The target is a thermonuclease family protein from Brachyspira, possibly a single domain of it.

Target sequence: MDGDTISYNNNLYRFIGIDAPELEQVYGKEARDYVSNLIKNSDKVSMLVSSYDIFDRILCHVLIDDVPLAYYMIEEKLAKETVLKYGDNGFSEIASNIVYLSKFQGRRKFTDPARYRRENR

Starting nanobody, numbered sequentially along the chain: QVQLVESGGGLVQAGGSLRLSCAASGITLSKHIMGWYRQAPGKERELVAGIGLSPSSTYYADSVKGRFTISRDNAKNTVYLQMNSLKPEDTAVYYCAAMRNYYSGYAYWGQGTQVTVSS

Computed backbone of the complex, before any changes:
């Protein structure tokens, strides 16, 4: 899929607290490949499920060897945090850490994916 | 039980250097986002430097950029803060913190180590 979604057993999962570049956007394929590599190279993948969105995607945190995948994505600047706009989705500690890591130094820059989607429908 | 122990503080002249250490037990530091905080008398605790899960993922407050360096030694389960070109304004109690990864609750905190920079 892309850097903030995966599909498994006919379900779509959307990673909460972050928004990755679209596949056709700069860094989009890099974000997707990074997610795939995190999953492939892990011993254990698990999920903390929050809810569903209007597209019937399962809103969740994915844990790579007990570490939220969102932390890796934010650290690498392969996603932007969305916690300040949309809240913590019931996972306040993870949300706080996403915001904390979003302040760390990084050099990747890309248009906010929500804005990109609107401008490139 | 989780314990973080800071060391390396002390009295130093302005322009001098100190290296703080934060040794951990009960957790594996390589799986935690780590930070150094400081609190001067009468002031709120502030984040000074952070280190993420990636080897090069770091954060520095503007007041310490270029002077302080955070690092970790995963084999020793220890995080360091190298403080160079120290100023009297850096005088504070310095605390090491390890962030919880996915449960609500408090970060783990050390007891603090005093750094005093004389002019």
């Amino acid at each position: 899929m892309d850097g903030d979604t995966i599909s498994y057993n006919n379900n779509l999962y959307r990673f909460i607290g972050i928004d990755a570049p679209e596949l056709e956007q700069v860094y989009g394929k890099e974000a997707r490949d990074y997610v795939s590599n995190l999953i492939k190279n892990s011993d254990k993948v698990s999920m903390l499920v929050s809810s569903y969105d209007i597209f019937d995607r399962i809103l969740c945190h994915v844990l790579i060897d007990d570490v939220p995948l969102a932390y890796y994505m934010i650290e690498e600047k392969l996603a932007k945090e969305t916690v300040l706009k949309y809240g913590d989705n019931g996972f306040s500690e993870i949300a706080s850490n996403i915001v904390y890591l979003s302040k760390f130094q990084g050099r990747r820059k890309f248009t906010d994916p929500a804005r990109y989607r609107r401008e490139n429908r | 039980q989780v314990q973080l122990v800071e060391s390396g503080g002390g009295l130093v002249q302005a322009g001098g250097s100190l290296r703080l250490s934060c040794a951990a037990s009960g957790i594996t530091l390589s799986k935690h986002i780590m930070g150094w905080y400081r609190q001067a008398p009468g002031k709120e605790r502030e984040l000074v430097a952070g280190i993420g899960l990636s080897p090069s993922s770091t954060y520095y407050a503007d007041s310490v950029k270029g002077r302080f360096t955070i690092s970790r030694d995963n084999a020793k389960n220890t995080v360091y803060l190298q403080m160079n070109s120290l100023k009297p304004e850096d005088t504070a109690v310095y605390y090491c913190a390890a962030m919880r990864n996915y449960y609500s609750g408090y970060a783990y905190w050390g007891q603090g180590t005093q750094v005093t920079v004389s002019s």

All structures and binding effects here are computed predictions, not measurements.

## Design 1: G52A

Which binds more strongly, G52A or the starting baseline?

Prediction: the baseline. G52, in the binder's CDR2, only grazes target E75, L101 and F104, and alanine yields no reliable pose. Even a methyl group may crowd this spot.

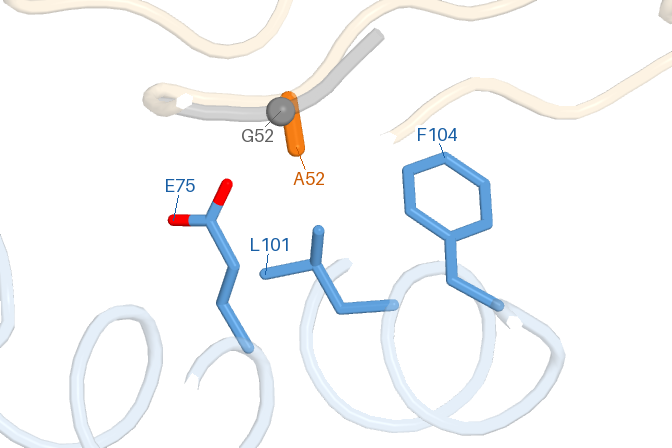
G52A beside target E75, L101 and F104, with the old side chain gray, the new one orange and target residues blue. Throughout, dashed lines are the polar contacts of just the one model drawn; the description keeps to bonds found in a majority of the models.

## Design 2: G52Y

Does G52Y make a better binder?

Prediction: no, a far worse one. Tyrosine cannot be placed with confidence either. Its heavier penalty suggests that glycine fits because there is little room, so G52 stays.

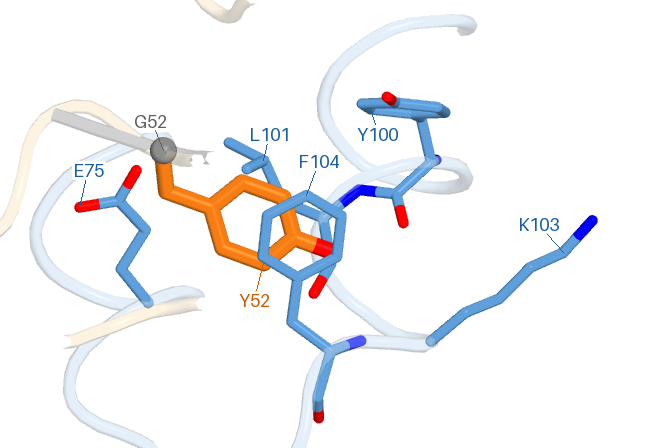
G52Y overlaid on the earlier pose, near target E75, L101 and F104.

## Design 3: Y102T

How does Y102T, in CDR3, affect recognition of the target?

Prediction: recognition suffers. The tyrosine rests against target L63, D66, P68 and I94, a largely nonpolar patch. Threonine gives no dependable pose and is probably too short to cover it.

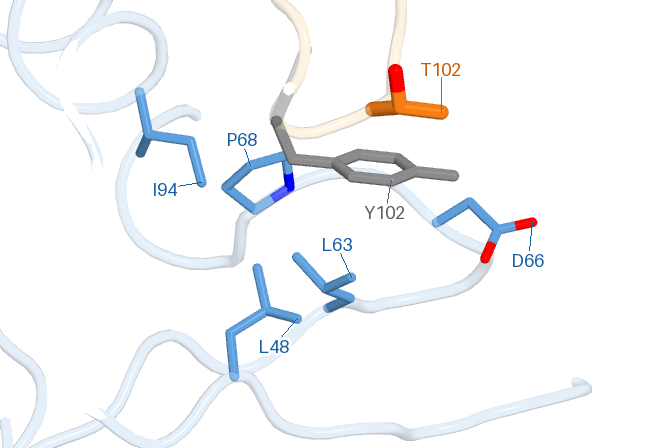
Y102T among target L48, L63, D66, P68 and I94.

## Design 4: R100K

How does R100K stack up against the baseline?

Prediction: ahead of it, becoming the new baseline. This CDR3 arginine only brushes target N97, whereas the lysine hydrogen-bonds to N97 through its backbone. Binder M99 meanwhile loses its packing on target Y100. Lysine keeps the positive charge, and its slimmer tip may let the loop settle differently.

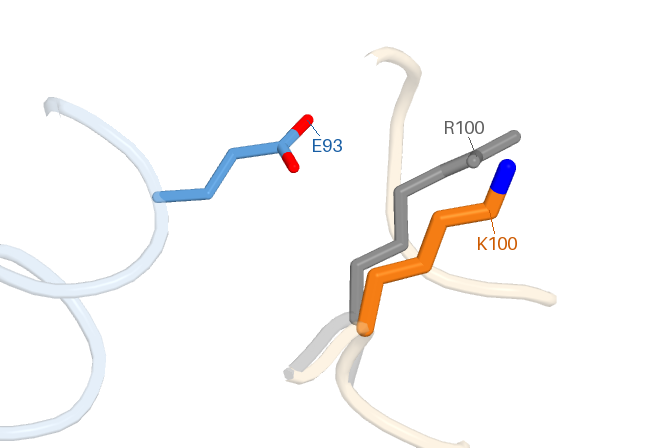
R100K near target E93.

## Design 5: N101R

Is N101R, in CDR3, favourable for binding?

Prediction: no, strongly unfavourable. The asparagine lies against target P68 and Y71, and its backbone hydrogen-bonds to Y71. Arginine leaves the pose uncertain, perhaps because a long, charged side chain cannot tuck in there.

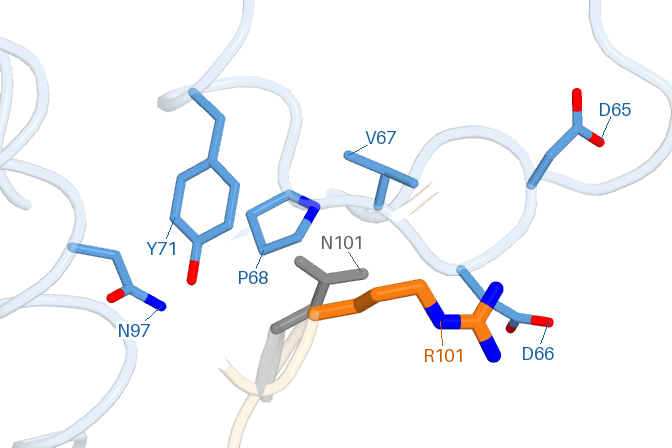
N101R near target D66, P68, Y71 and N97.

## Design 6: S57K

Which ranks higher for binding, S57K or the baseline?

Prediction: the baseline, by a wide margin. S57, in CDR2, sits against target E75. Lysine might seem a natural partner for glutamate, but no trustworthy pose emerges. Fit may matter more here than opposite charge.

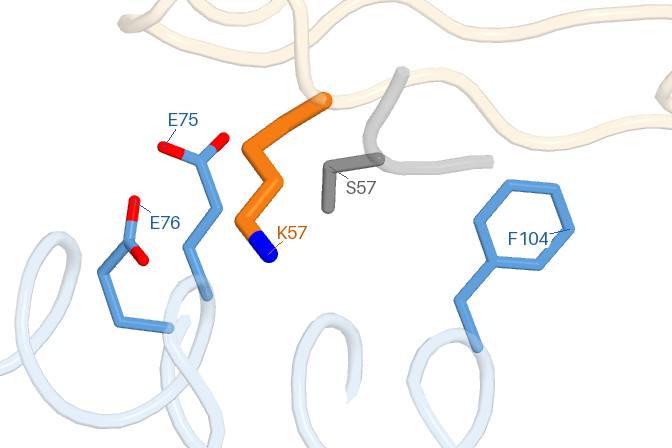
S57K near target E75, E76 and F104.

## Design 7: S57A

Does S57A improve the binder?

Prediction: no, it makes it much worse. Alanine is small, yet it too leaves the complex unresolved. Together with the lysine result, this suggests that target E75 favours serine's short reach and its hydroxyl.

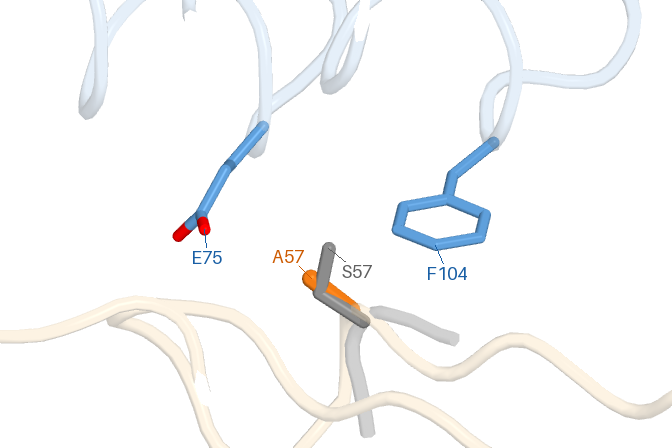
S57A beside target E75 and F104.

## Design 8: Y102W

What does Y102W do to recognition?

Prediction: recognition suffers badly. In the current baseline, this CDR3 tyrosine contacts target L48, L63, D66 and I94. Tryptophan has no convincing pose, so its larger ring system may not fit the patch.

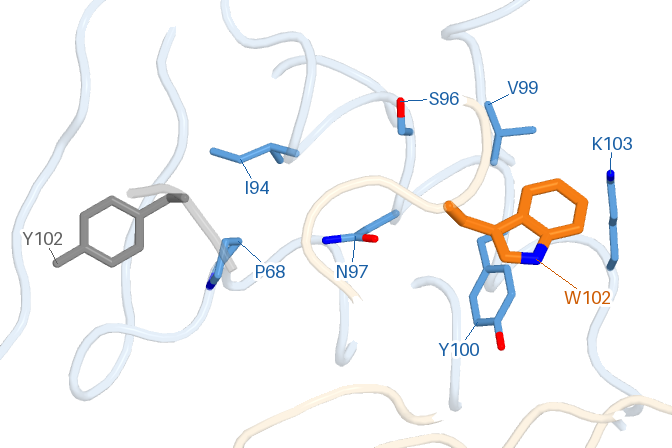
Y102W overlaid on the earlier pose, near target P68, I94, N97 and Y100.

## Design 9: Y102F

Where does Y102F stand against the baseline?

Prediction: behind it. Phenylalanine keeps the contact with target I94 but loses L48, L63 and D66, while binder L53 gains packing on target E75. Only a hydroxyl is removed, so that group may help position the ring in this version of the loop.

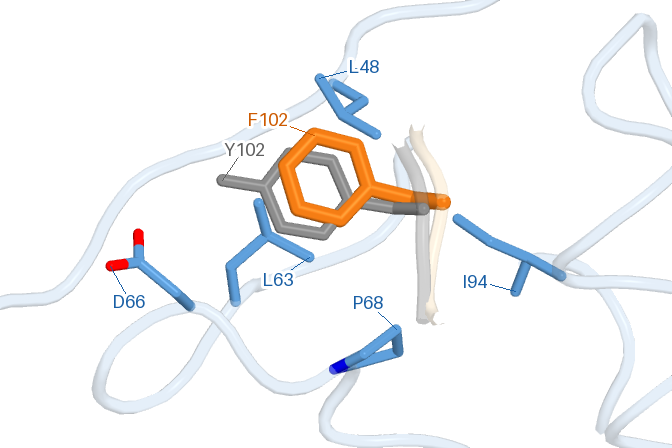
Y102F among target L48, L63, D66, P68 and I94.

## Design 10: N101K

Is N101K a favourable change?

Prediction: no, it is very unfavourable. As with arginine, no reliable pose replaces the asparagine's contacts with target P68 and Y71. Both results point to a site that suits a compact, neutral side chain.

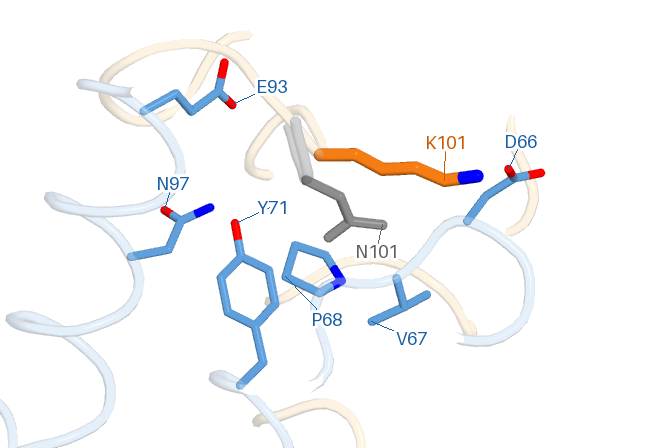
N101K near target D66, P68, Y71 and N97.

## Design 11: Y59W

Which binds more strongly, Y59W or the baseline?

Prediction: the baseline. Y59, in CDR2, leans on target K103 and F104, and tryptophan retains only F104. In CDR3, binder M99 gains contact with target Y100 and binder Y103 packs on and hydrogen-bonds to target D66, but binder N101 loses its hold on target P68 and Y71. The bigger ring may shift the whole binder.

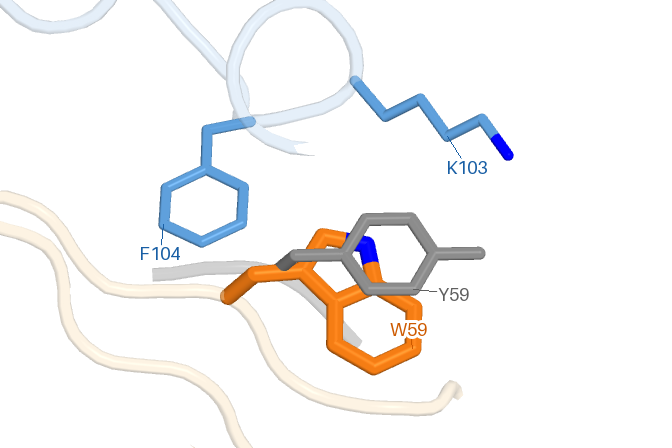
Y59W beside target K103 and F104.

## Design 12: M99K

Does M99K make a better binder?

Prediction: yes, and it becomes the baseline. This CDR3 methionine only skims target N97, whereas lysine packs against target Y100. Its hydrocarbon stem can plausibly lie along the ring while the charged tip stays in water.

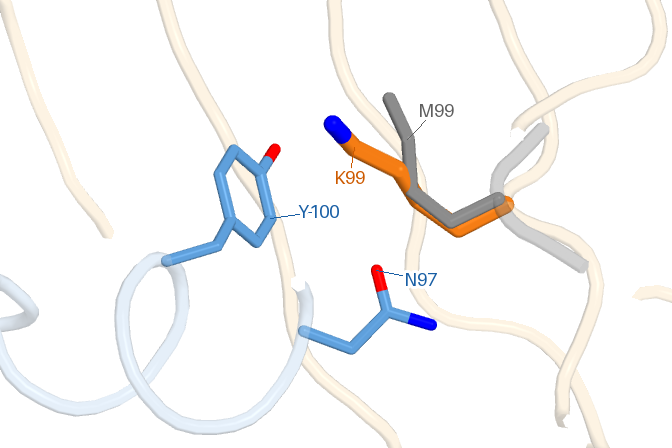
M99K beside target N97 and Y100.

## Design 13: I33P

How does I33P, in CDR1, affect recognition?

Prediction: recognition suffers severely. The isoleucine nestles against target N97, Y100 and L101 on one helix. Proline is shorter and restricts the backbone, which might disturb this fit, but it gives no dependable pose to confirm that.

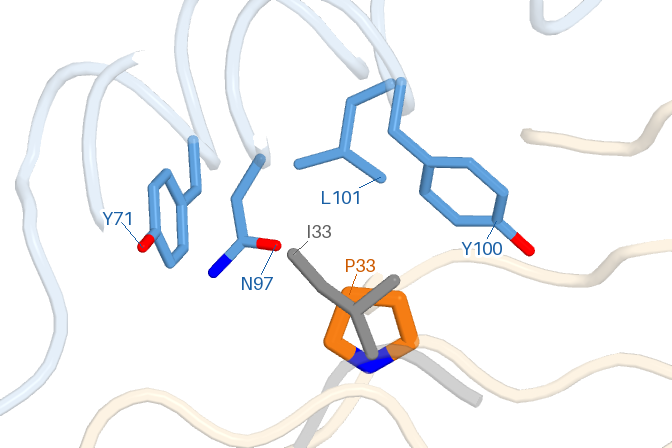
I33P among target Y71, N97, Y100 and L101.

## Design 14: I33P, T58L, Y103G

How does the combination of I33P, T58L and Y103G compare with the baseline?

Prediction: far ahead, so all three are carried forward. P33 keeps the isoleucine's contacts and adds target Y71. In CDR2, L58 preserves the backbone-to-backbone hydrogen bond with target Q105. In CDR3, G103 barely reaches target E93, like the tyrosine before it.

Elsewhere, binder L53 gains target V67, binder N101 trades its backbone hydrogen bond to target Y71 for a side-chain one, and binder Y102 loses target L63 and D66. Glycine's flexibility may help the loops accommodate proline, but no single mutation can take the credit. I33P alone scores badly, so its effect seems to depend on its companions.

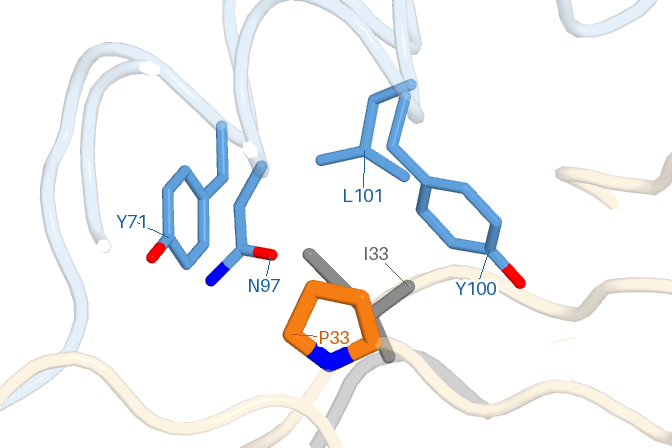
I33P among target Y71, N97, Y100 and L101.

## Design 15: Y59E

Is Y59E favourable for binding?

Prediction: no, highly unfavourable. This CDR2 tyrosine now packs on target F104, and glutamate leaves the pose in doubt. A charged carboxylate is probably a poor substitute for a ring against this nonpolar side chain.

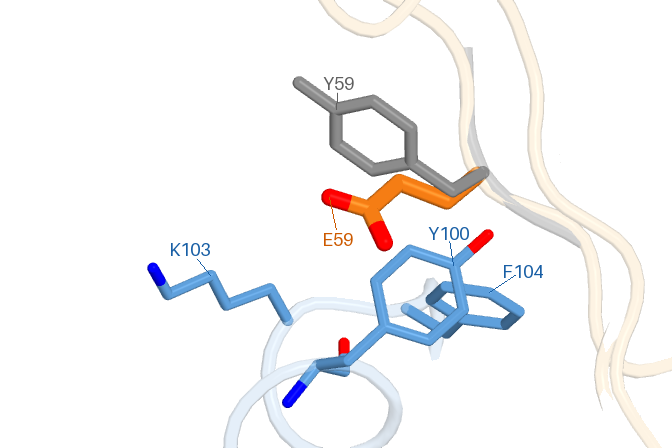
Y59E overlaid on the earlier pose, near target Y100, K103 and F104.

## Design 16: I51V

Which binds more strongly, I51V or the baseline?

Prediction: neither; they look equivalent, and I51 stays. In this CDR2 position, both residues make only glancing contact with target Y100 and F104, so losing one carbon probably costs little.

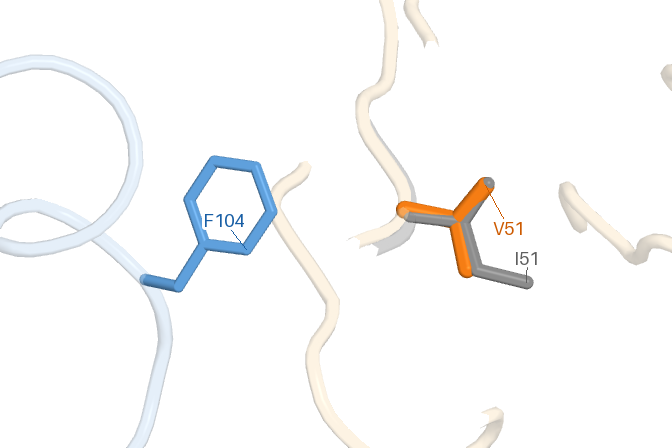
I51V near target F104.

## Design 17: L53G, S54D, S57D

Do L53G, S54D and S57D together improve the binder?

Prediction: no, they make it far worse. In the baseline's CDR2, L53 covers target V67, Y71, Y72 and E75. The backbones of L53 and S54 hydrogen-bond to E75, as does the S57 side chain. The variant has no reliable pose. Removing the leucine and placing negative charges beside a glutamate could both hurt, though their effects cannot be separated.

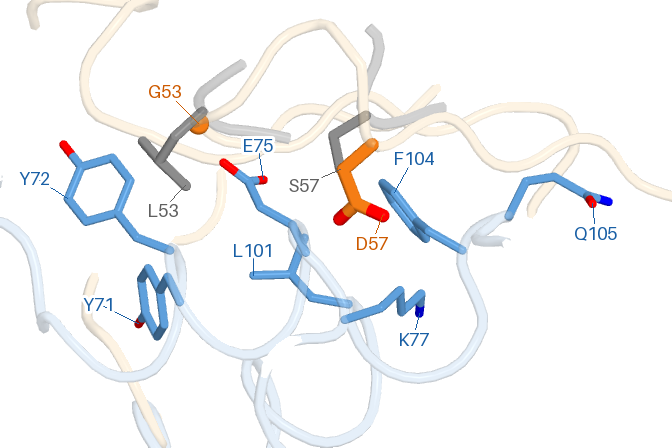
L53G and S57D overlaid on the earlier pose, near target Y71, Y72 and E75.

## Design 18: I51L

What does I51L do to recognition?

Prediction: recognition looks essentially the same, and the baseline holds. Leucine stays at the fringe of target Y100 and F104, again suggesting that this position tolerates similar nonpolar residues.

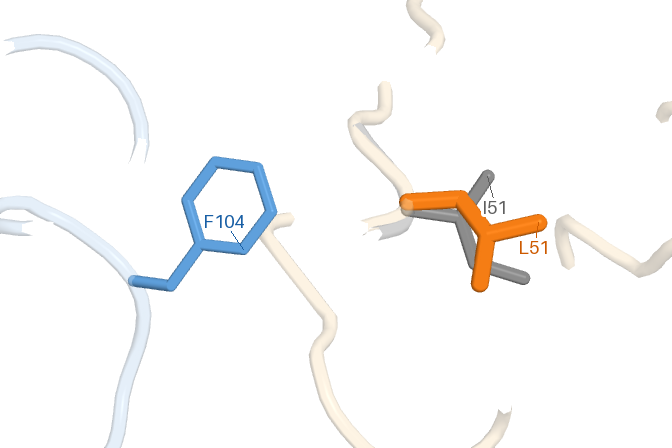
I51L near target F104.

## Design 19: Y102L

How does Y102L stack up against the baseline?

Prediction: roughly level, so Y102 stays. In this baseline the CDR3 tyrosine packs only on target L48, and leucine does the same. The earlier substitutions here disrupt a broader contact, so this tolerance may reflect the changed loop as much as leucine itself.

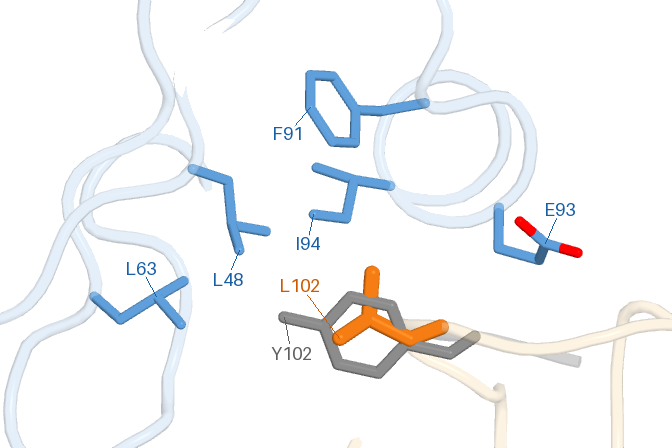
Y102L near target L48, L63, F91, E93 and I94.

## What the target wants

The best overall is design 14, which carries I33P, T58L, M99K, R100K and Y103G. It is predicted to bind far better than the starting nanobody, with a confidently modelled interface.

Final sequence: QVQLVESGGGLVQAGGSLRLSCAASGITLSKHPMGWYRQAPGKERELVAGIGLSPSSLYYADSVKGRFTISRDNAKNTVYLQMNSLKPEDTAVYYCAAKKNYGSGYAYWGQGTQVTVSS

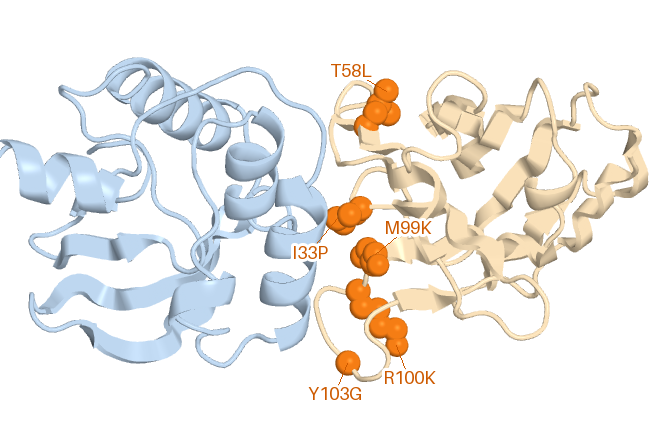
The final complex, with the target pale blue, the binder pale orange and side chains changed from the start as orange spheres.

The predictions favour close packing around the target's helical Y71 and Y100. Binder P33 touches both, though proline helps only as part of the combination with L58 and G103. Binder L47 and K99 also rest on Y100. Lysine is preferred at binder positions 99 and 100, the latter bonding to target N97 through its backbone, while compact, neutral N101 meets target P68 and Y71.

In CDR2, they favour glycine at 52, nonpolar L53 against target Y71 and Y72, and serine at 57 beside target E75. Tyrosine at 59 suits target F104, and the backbone of 58 pairs with target Q105. Position 102 does best with tyrosine, or with leucine in the final setting, and 51 accepts isoleucine, valine or leucine.

The predictions argue against added bulk at binder position 52, long positive side chains at 57 or 101, alanine at 57, glutamate at 59, tryptophan at 59 or 102, and stripping L53 while adding acidic residues near target E75.